Side-chain changes in a nanobody against a DUF2789 protein

The target is a DUF2789 domain-containing protein from Pseudomonadota: MMIDGERNINMLFEQMGMDSDDASIEAFIQNHQLPQSVELSDAPFWSDSQRKFLKDEYHADAGWIEIIDELNTLLHKDAMDAQKLTK

The starting binder is a 123-residue nanobody: EVQLVESGGGLVKPGGSLRLSCAASGRTFSLRAMAWFRQAPGKEREFVSAISSDGSTEYADSVKGRFTISRDNAKNSLYLQMNSLRAEDTAVYYCAAGVLGLSSPNEGLYVYWGQGTLVTVSS

This is the structural model for those sequences.
Amino acid sequence: MMIDGERNINMLFEQMGMDSDDASIEAFIQNHQLPQSVELSDAPFWSDSQRKFLKDEYHADAGWIEIIDELNTLLHKDAMDAQKLTK
Amino acid sequence: EVQLVESGGGLVKPGGSLRLSCAASGRTFSLRAMAWFRQAPGKEREFVSAISSDGSTEYADSVKGRFTISRDNAKNSLYLQMNSLRAEDTAVYYCAAGVLGLSSPNEGLYVYWGQGTLVTVSS
């Protein structure tokens, strides 16, 4: 059931069937950093259903777009930091 | 999307006080951990303080007892009260907003950043 009001990243993880407490999400982000060349939806660690959810909801639901963009940014932080070092 | 605007910086003498403010946009402020970072000239940006969505606080050792972080969710505002200021506190201070409600000294968990406000501590 969609909640009226704001969604958050914890709800995204819950919808994707993943551990959704803050500590679990932080660990996931730290352990699943993506190279710059890998789009979020193409990451190898998603199940087929998780990948489909990310793709479908990104195009269909404004409530998830911002959250998915935030997750994408978090998963590319190491790549972004490495890019700064090579300037 | 969240926009952050810091204010309250300026020139202050050693031992003085300043209060920094950060105005946030959007409806999700109350759900996010918020933090202050600072960057002195020629140095890497460093953690100053953070406050979780539930109000729990963290401080860098260098500012404990002198700085107080607070938030006002009704005003979408973050504050940093800085007392007993020293020359080494001179820096640009940045407001940062997380995606999670749990605060962290790790800047990699903060997605939105302000432009910064300059604090100069000089006699």

The site is mostly helical, with acidic target residues such as Asp22, Glu26, Glu66 and Glu70 alongside the nonpolar Ile9, Ile25, Ile29 and Leu74. The nanobody meets it mainly through its CDR1 and CDR3 loops. All structures and binding outcomes here are computed predictions, and none is measured in an experiment. Each trial changes the template, meaning the best design so far, and numbering is sequential along each chain.

Leu31 in CDR1 only grazes target Glu6. How does Leu31Tyr compare with the template on binding? It is predicted to be roughly level, so leucine stays. Tyrosine makes the same glancing contact, which suggests that the larger ring finds little to engage.

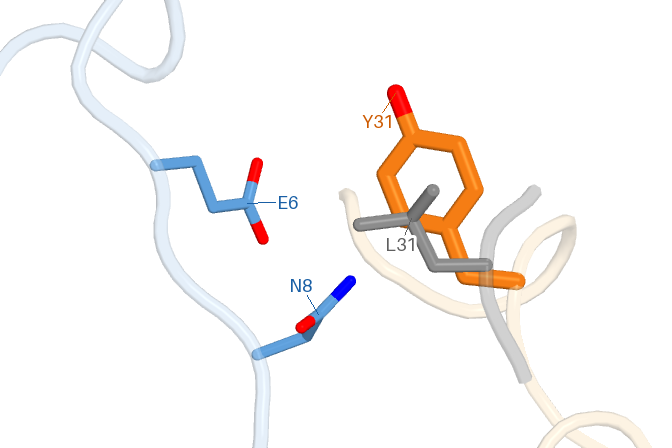
Leu31Tyr is shown with the old side chain in gray, the new one in orange, and target Glu6 and Asn8 in blue. Here and below, any dashes link polar atoms that lie close in one sampled model; the text counts only contacts that most of the models share.

Val99 in CDR3 rests against target Ile9, Glu70 and Leu74. Is Val99Arg likely to reinforce the interaction? No, it is predicted to undermine it severely. The variant cannot be placed reliably on the target. A long, charged side chain probably fits poorly in this compact, largely nonpolar spot, even with a glutamate nearby.

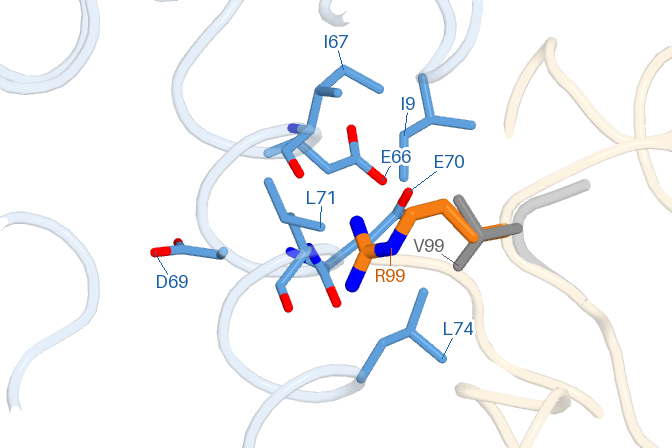
Val99Arg is overlaid on the template's pose, near target Ile9, Glu70 and Leu74.

Leu102 in CDR3 touches target Asp22 and hydrogen-bonds to it through the backbone. With Leu102His, is binding tightened or loosened? Neither, by the prediction, and the template stands. Histidine keeps both contacts, plausibly because it lets the backbone sit much as leucine does.

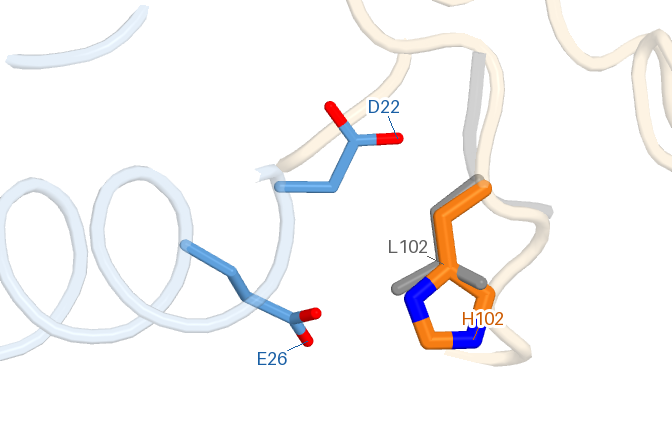
Leu102His is shown with target Asp22 and Glu26.

Leu109 in CDR3 lies against target Glu26 and Ile29. Is binding weaker or stronger with Leu109Asn? It is predicted to be much weaker. No dependable bound arrangement emerges. The polar amide likely cannot replace the nonpolar surface that leucine offers to target Ile29.

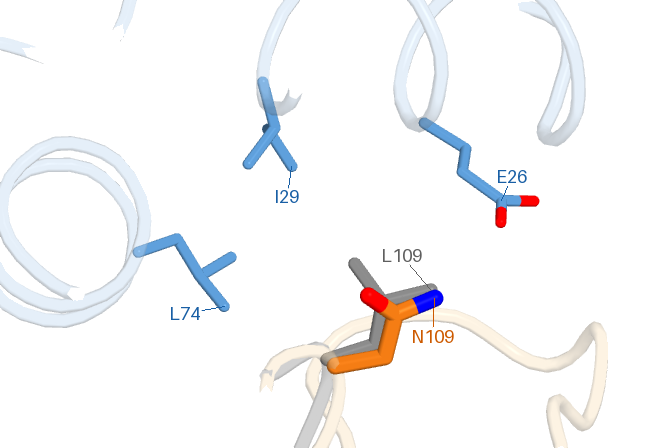
Leu109Asn is overlaid on the template's pose, near target Glu26, Ile29 and Leu74.

Arg27 in CDR1 forms a salt bridge with Glu6, in a target loop. Would you regret ordering Arg27Ala? Probably, since predicted binding gets worse. The variant's position on the target is uncertain, but alanine cannot make a salt bridge, and losing the positive charge is the likely cost.

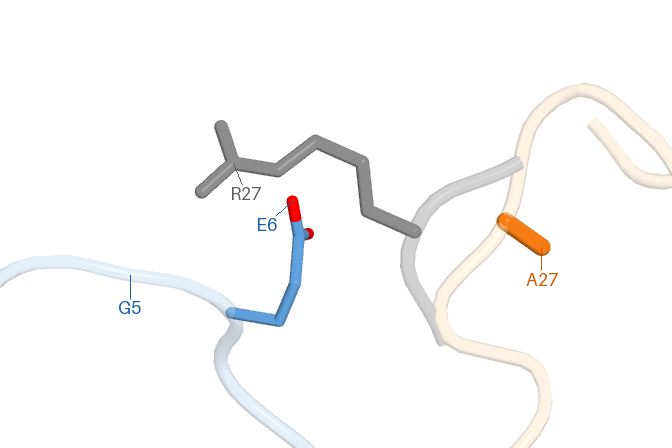
Arg27Ala is overlaid on the template's pose, near target Gly5 and Glu6.

Gly108 in CDR3 has only faint contact with target Leu74 and Lys77. Does the Gly108Arg variant bind more tightly than the template? Yes, it is predicted to, and it becomes the template. Arginine reaches target Ile29, Gln33 and Lys77 and forms a salt bridge with Asp78, which may account for the gain in this particular version of the loop.

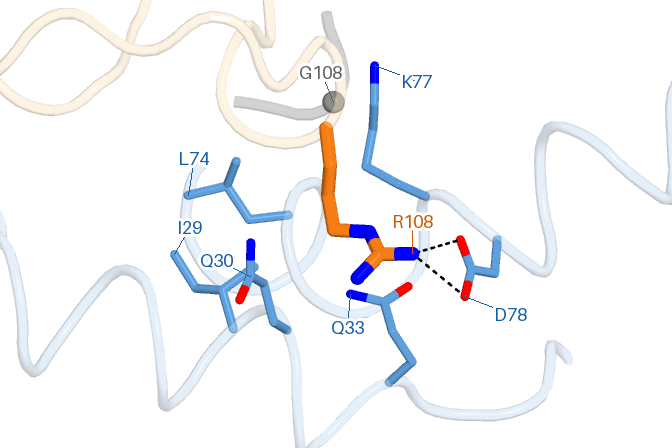
Gly108Arg is shown with target Ile29, Gln33, Lys77 and Asp78.

Next to that arginine, the binder's Leu109 still meets target Glu26 and Ile29. How does Leu109Tyr stack up against the template? Predicted binding is about even, so leucine is kept. Tyrosine touches target Glu26 and hydrogen-bonds to Gln30, but neither it nor the binder's Arg108 now rests on target Ile29. The gain and the losses may cancel.

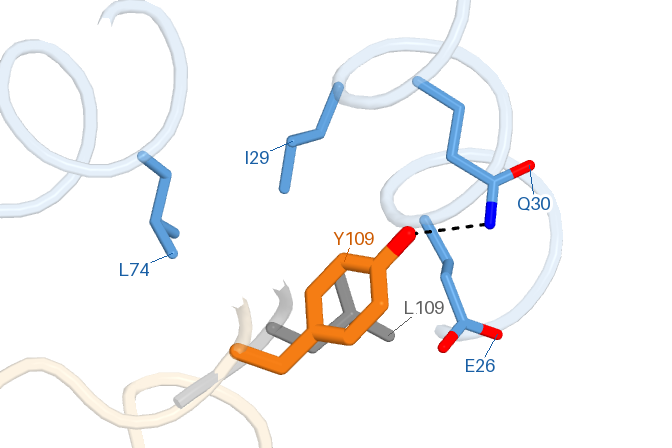
Leu109Tyr is shown with target Glu26, Ile29 and Gln30.

In this template, Leu100 in CDR3 contacts target Ile9, Asp22 and Ile25. Should Leu100Val be expected to reinforce the interaction? Yes, the computed interaction is stronger, and the change is carried forward. Valine sits against target Asp22, Ile25 and Glu26, while the binder's Val111 gains contact with target Glu70. The shorter side chain may let the loop settle more snugly.

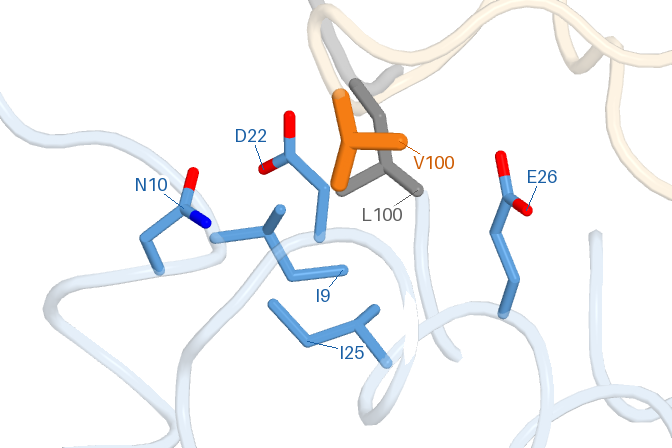
Leu100Val is shown with target Ile9, Asp22, Ile25 and Glu26.

Tyr112 in CDR3 leans on target Glu70 and hydrogen-bonds to it. Does Tyr112Thr tighten or loosen binding? It loosens it greatly, by the prediction. Threonine makes no consistent contact with the target. It has a hydroxyl too, but is probably too short to bring it to the glutamate.

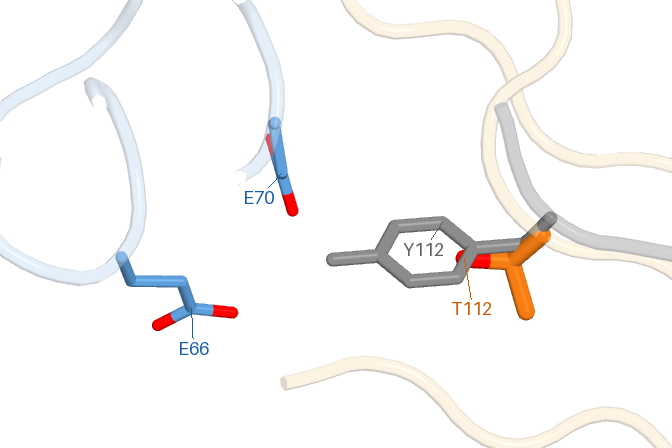
Tyr112Thr is shown with target Glu66 and Glu70.

The binder's Leu102 now touches target Asp22, Ala23 and Glu26, and keeps its backbone hydrogen bond to Asp22. Weaker or stronger: the binder with Leu102Ile? Far weaker, as modelled. Isoleucine holds on to target Asp22, hydrogen bond included, but loses Ala23 and Glu26, and the binder's Val99 loses target Glu70. Isoleucine branches at the beta carbon, next to the backbone, and that shape may fit poorly here.

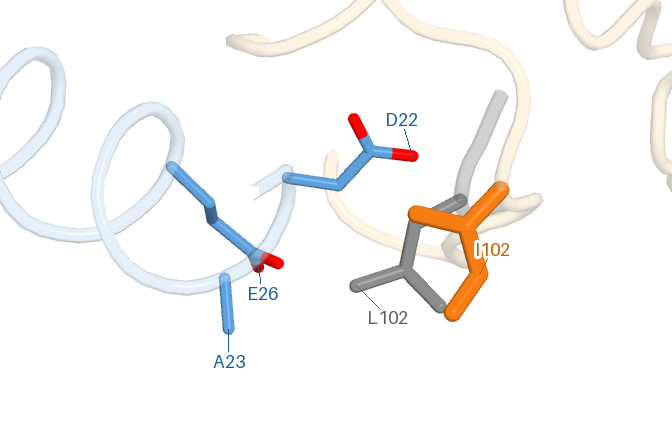
Leu102Ile is shown with target Asp22, Ala23 and Glu26.

The binder's Leu109 covers target Glu26 and Ile29. Is Leu109Asp a change you would regret ordering? Very likely, as predicted binding is far worse. The nanobody adopts a different pose, with the aspartate against target Gln36. At the original spot, a carboxylate would presumably be repelled by target Glu26 and offer little to Ile29.

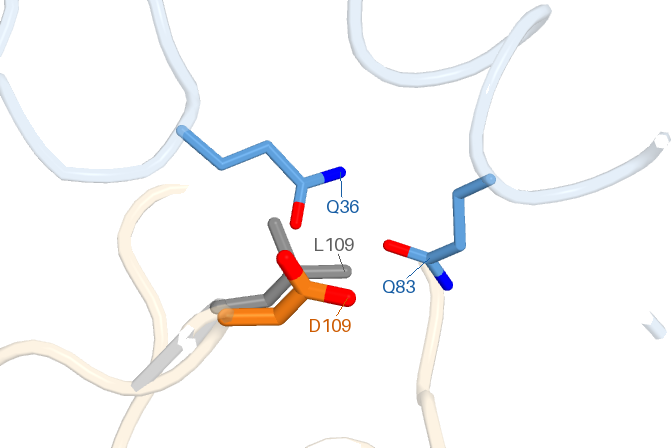
Leu109Asp is shown with target Gln36 and Gln83, with the template overlaid on the variant's pose.

The template's Leu102 spans target Asp22, Ala23 and Glu26. Does Leu102Val give a tighter hold on the target? No, the predicted hold is much looser. Valine ends up against target Ile9 and Ile25, without the backbone hydrogen bond to Asp22. Beta branching is again a plausible cause, since valine and isoleucine share it, while leucine and the histidine tolerated in an earlier template do not.

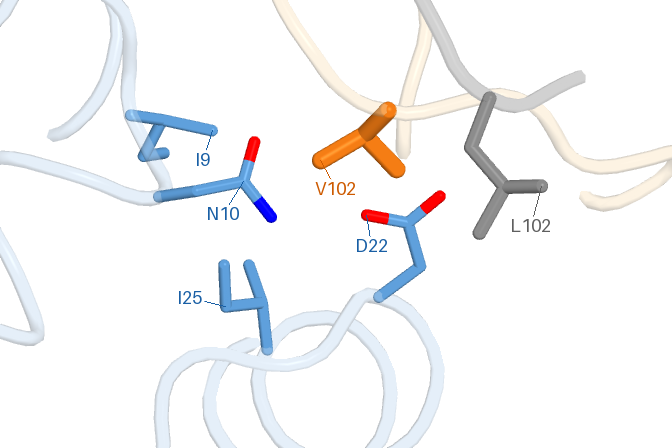
Leu102Val is shown with target Ile9, Asp22 and Ile25, with the template overlaid on the variant's pose.

Arg32 in CDR1 makes a salt bridge with target Glu70. Where does Arg32Lys stand against the template on binding? The prediction puts it probably behind. The pose shifts, and lysine pairs with target Asp22 and hydrogen-bonds to Asn10. The binder's Arg27 gains salt bridges to target Glu66 and Glu70, but its Val99 leaves target Glu70 and Leu74, and its Leu109 leaves target Ile29. Arginine's reach and shape may therefore matter beyond its charge.

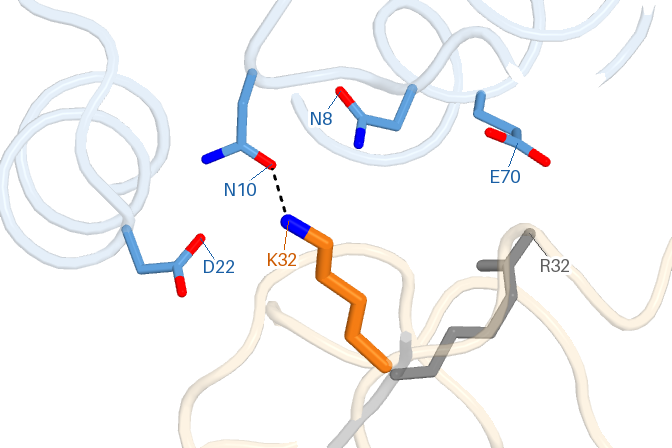
Arg32Lys is shown with target Asn10, Asp22 and Glu70.

The binder's Tyr112 gives target Glu70 both close contact and a hydrogen bond. Is the interaction likely to be reinforced by Tyr112Leu? No, it is expected to weaken. Leucine finds no lasting contact. The binder's Arg108 gains a salt bridge to target Asp81, while its Val111 loses target Thr73. Nonpolar bulk alone seems a poor substitute for tyrosine's ring and hydroxyl.

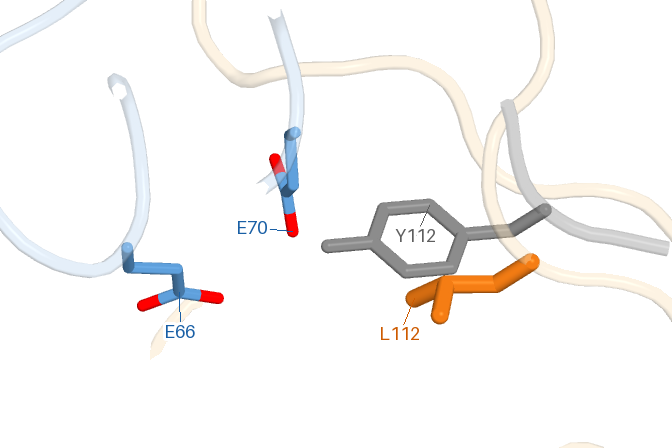
Tyr112Leu is shown with target Glu66 and Glu70.

The binder's Arg108 now lies along target Ile29 and Gln30 and forms a salt bridge with Asp78. With Arg108Gly, is binding tightened or loosened? Tightened, according to the prediction, so glycine returns to the template. It only brushes target Ile29, Leu74 and Lys77, while the binder's Leu109 gains contact with target Gln30. The binder's Val100, absent when arginine was favored, may alter what the loop prefers, but the contacts do not fully explain the reversal.

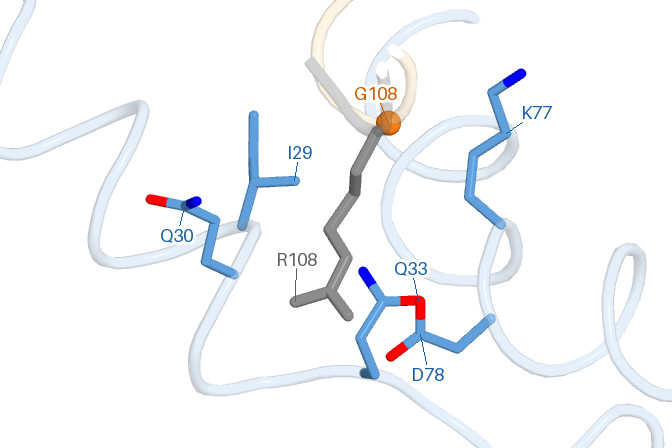
Arg108Gly is shown with target Ile29, Gln30, Lys77 and Asp78.

The binder's Val99 remains among target Ile9, Glu70 and Leu74. Does Val99Pro make binding weaker or stronger? Far weaker, in the prediction. There is no trustworthy pose from which to read contacts. Proline is small and nonpolar, but it restricts the backbone and removes an amide hydrogen, which may distort the loop.

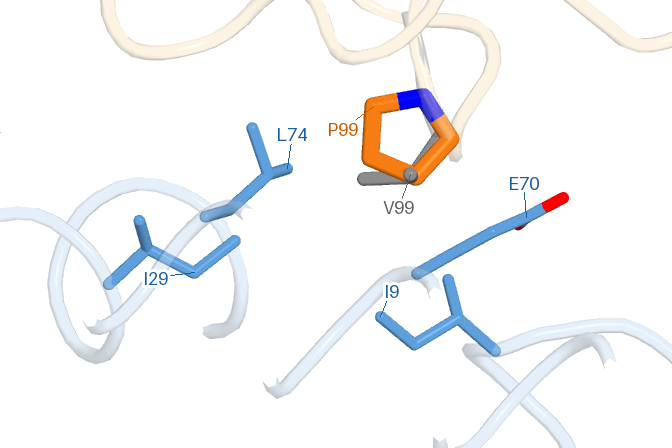
Val99Pro is overlaid on the template's pose, near target Ile9, Glu70 and Leu74.

Val99Trp replaces the same valine, beside target Ile9, Glu70 and Leu74. Would ordering it be cause for regret? Most likely, because computed binding falls sharply. The variant has no well-defined placement on the target. Tryptophan's double ring is probably too large for the space that valine fills.

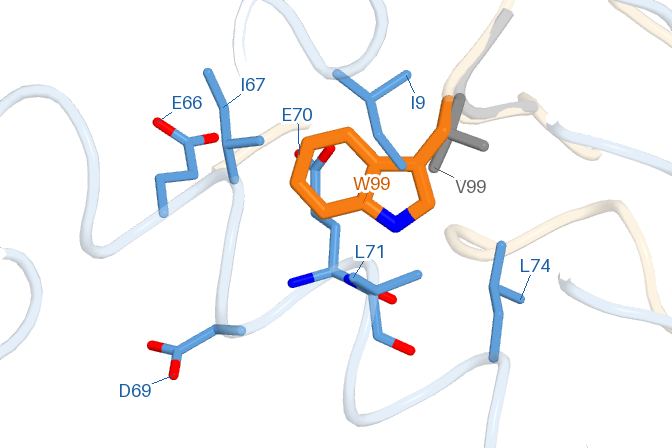
Val99Trp is overlaid on the template's pose, near target Ile9, Glu70 and Leu74.

The binder's Leu109 now contacts target Glu26, Ile29 and Gln30. Does Leu109Tyr make this template bind more tightly? No, it is predicted to bind far less tightly, and no reliable pose is found. The same change was neutral when the binder had Leu100 and Arg108. With Val100 and Gly108 there may be less room for the ring, though neither difference can be singled out.

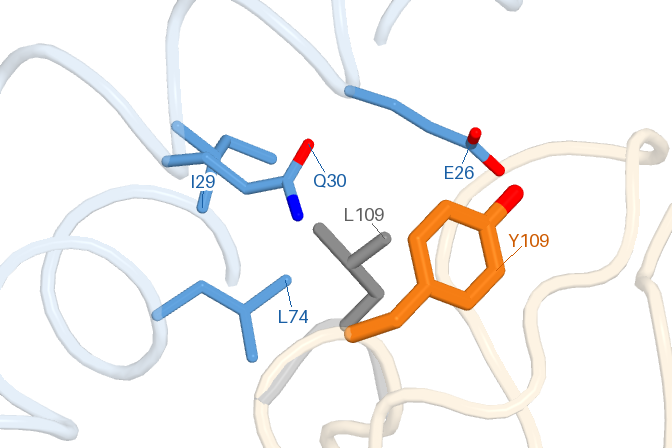
Leu109Tyr is overlaid on the template's pose, near target Glu26, Ile29 and Gln30.

The best design of the series is: EVQLVESGGGLVKPGGSLRLSCAASGRTFSLRAMAWFRQAPGKEREFVSAISSDGSTEYADSVKGRFTISRDNAKNSLYLQMNSLRAEDTAVYYCAAGVVGLSSPNEGLYVYWGQGTLVTVSS

Because binder position 108 returns to glycine, this design differs from the start only by Leu100Val. Its predicted binding is far better than that of the starting nanobody, and its interface is modelled with confidence.

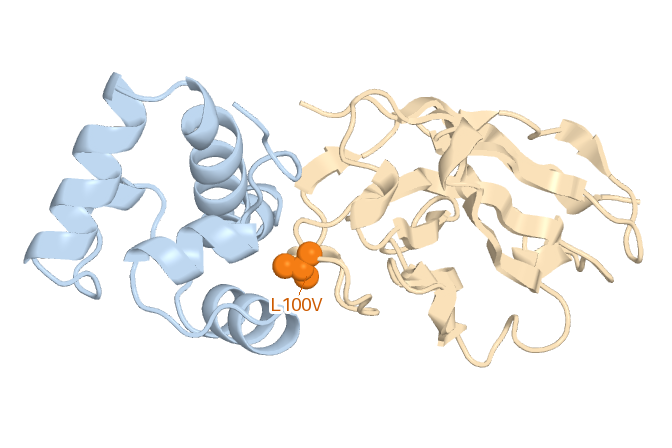
The whole final complex is shown with the target in pale blue, the binder in pale orange and the side chain changed by Leu100Val as orange spheres.

Against this target, the predictions favor a CDR3 that lays closely fitted nonpolar side chains on the helices. The binder's Val99 meets target Ile9, Glu70 and Leu74, and valine is preferred to leucine at binder position 100, against target Asp22, Ile25 and Glu26. The binder's Leu102 covers target Asp22, Ala23 and Glu26, and both it and its neighbor Gly101 make backbone hydrogen bonds to that aspartate. The binder's Leu109 fits against target Glu26, Ile29 and Gln30. Its Val111 touches target Glu70, Thr73 and Leu74, though no trial tests it.

For the target's acidic residues, the predictions favor long polar or positive partners on the binder: Tyr112 and probably Arg32 for target Glu70, and Arg27 near target Glu6. Binder position 31 accepts leucine or tyrosine, and position 108 does better with glycine than arginine once Val100 is present. The binder changes to avoid, on these predictions, are bulky residues or proline at 99, beta-branched residues at 102, small polar or acidic residues at 109, and shorter side chains at 112. Tyrosine at 109 is also a risk, as its predicted effect depends on the rest of the loop.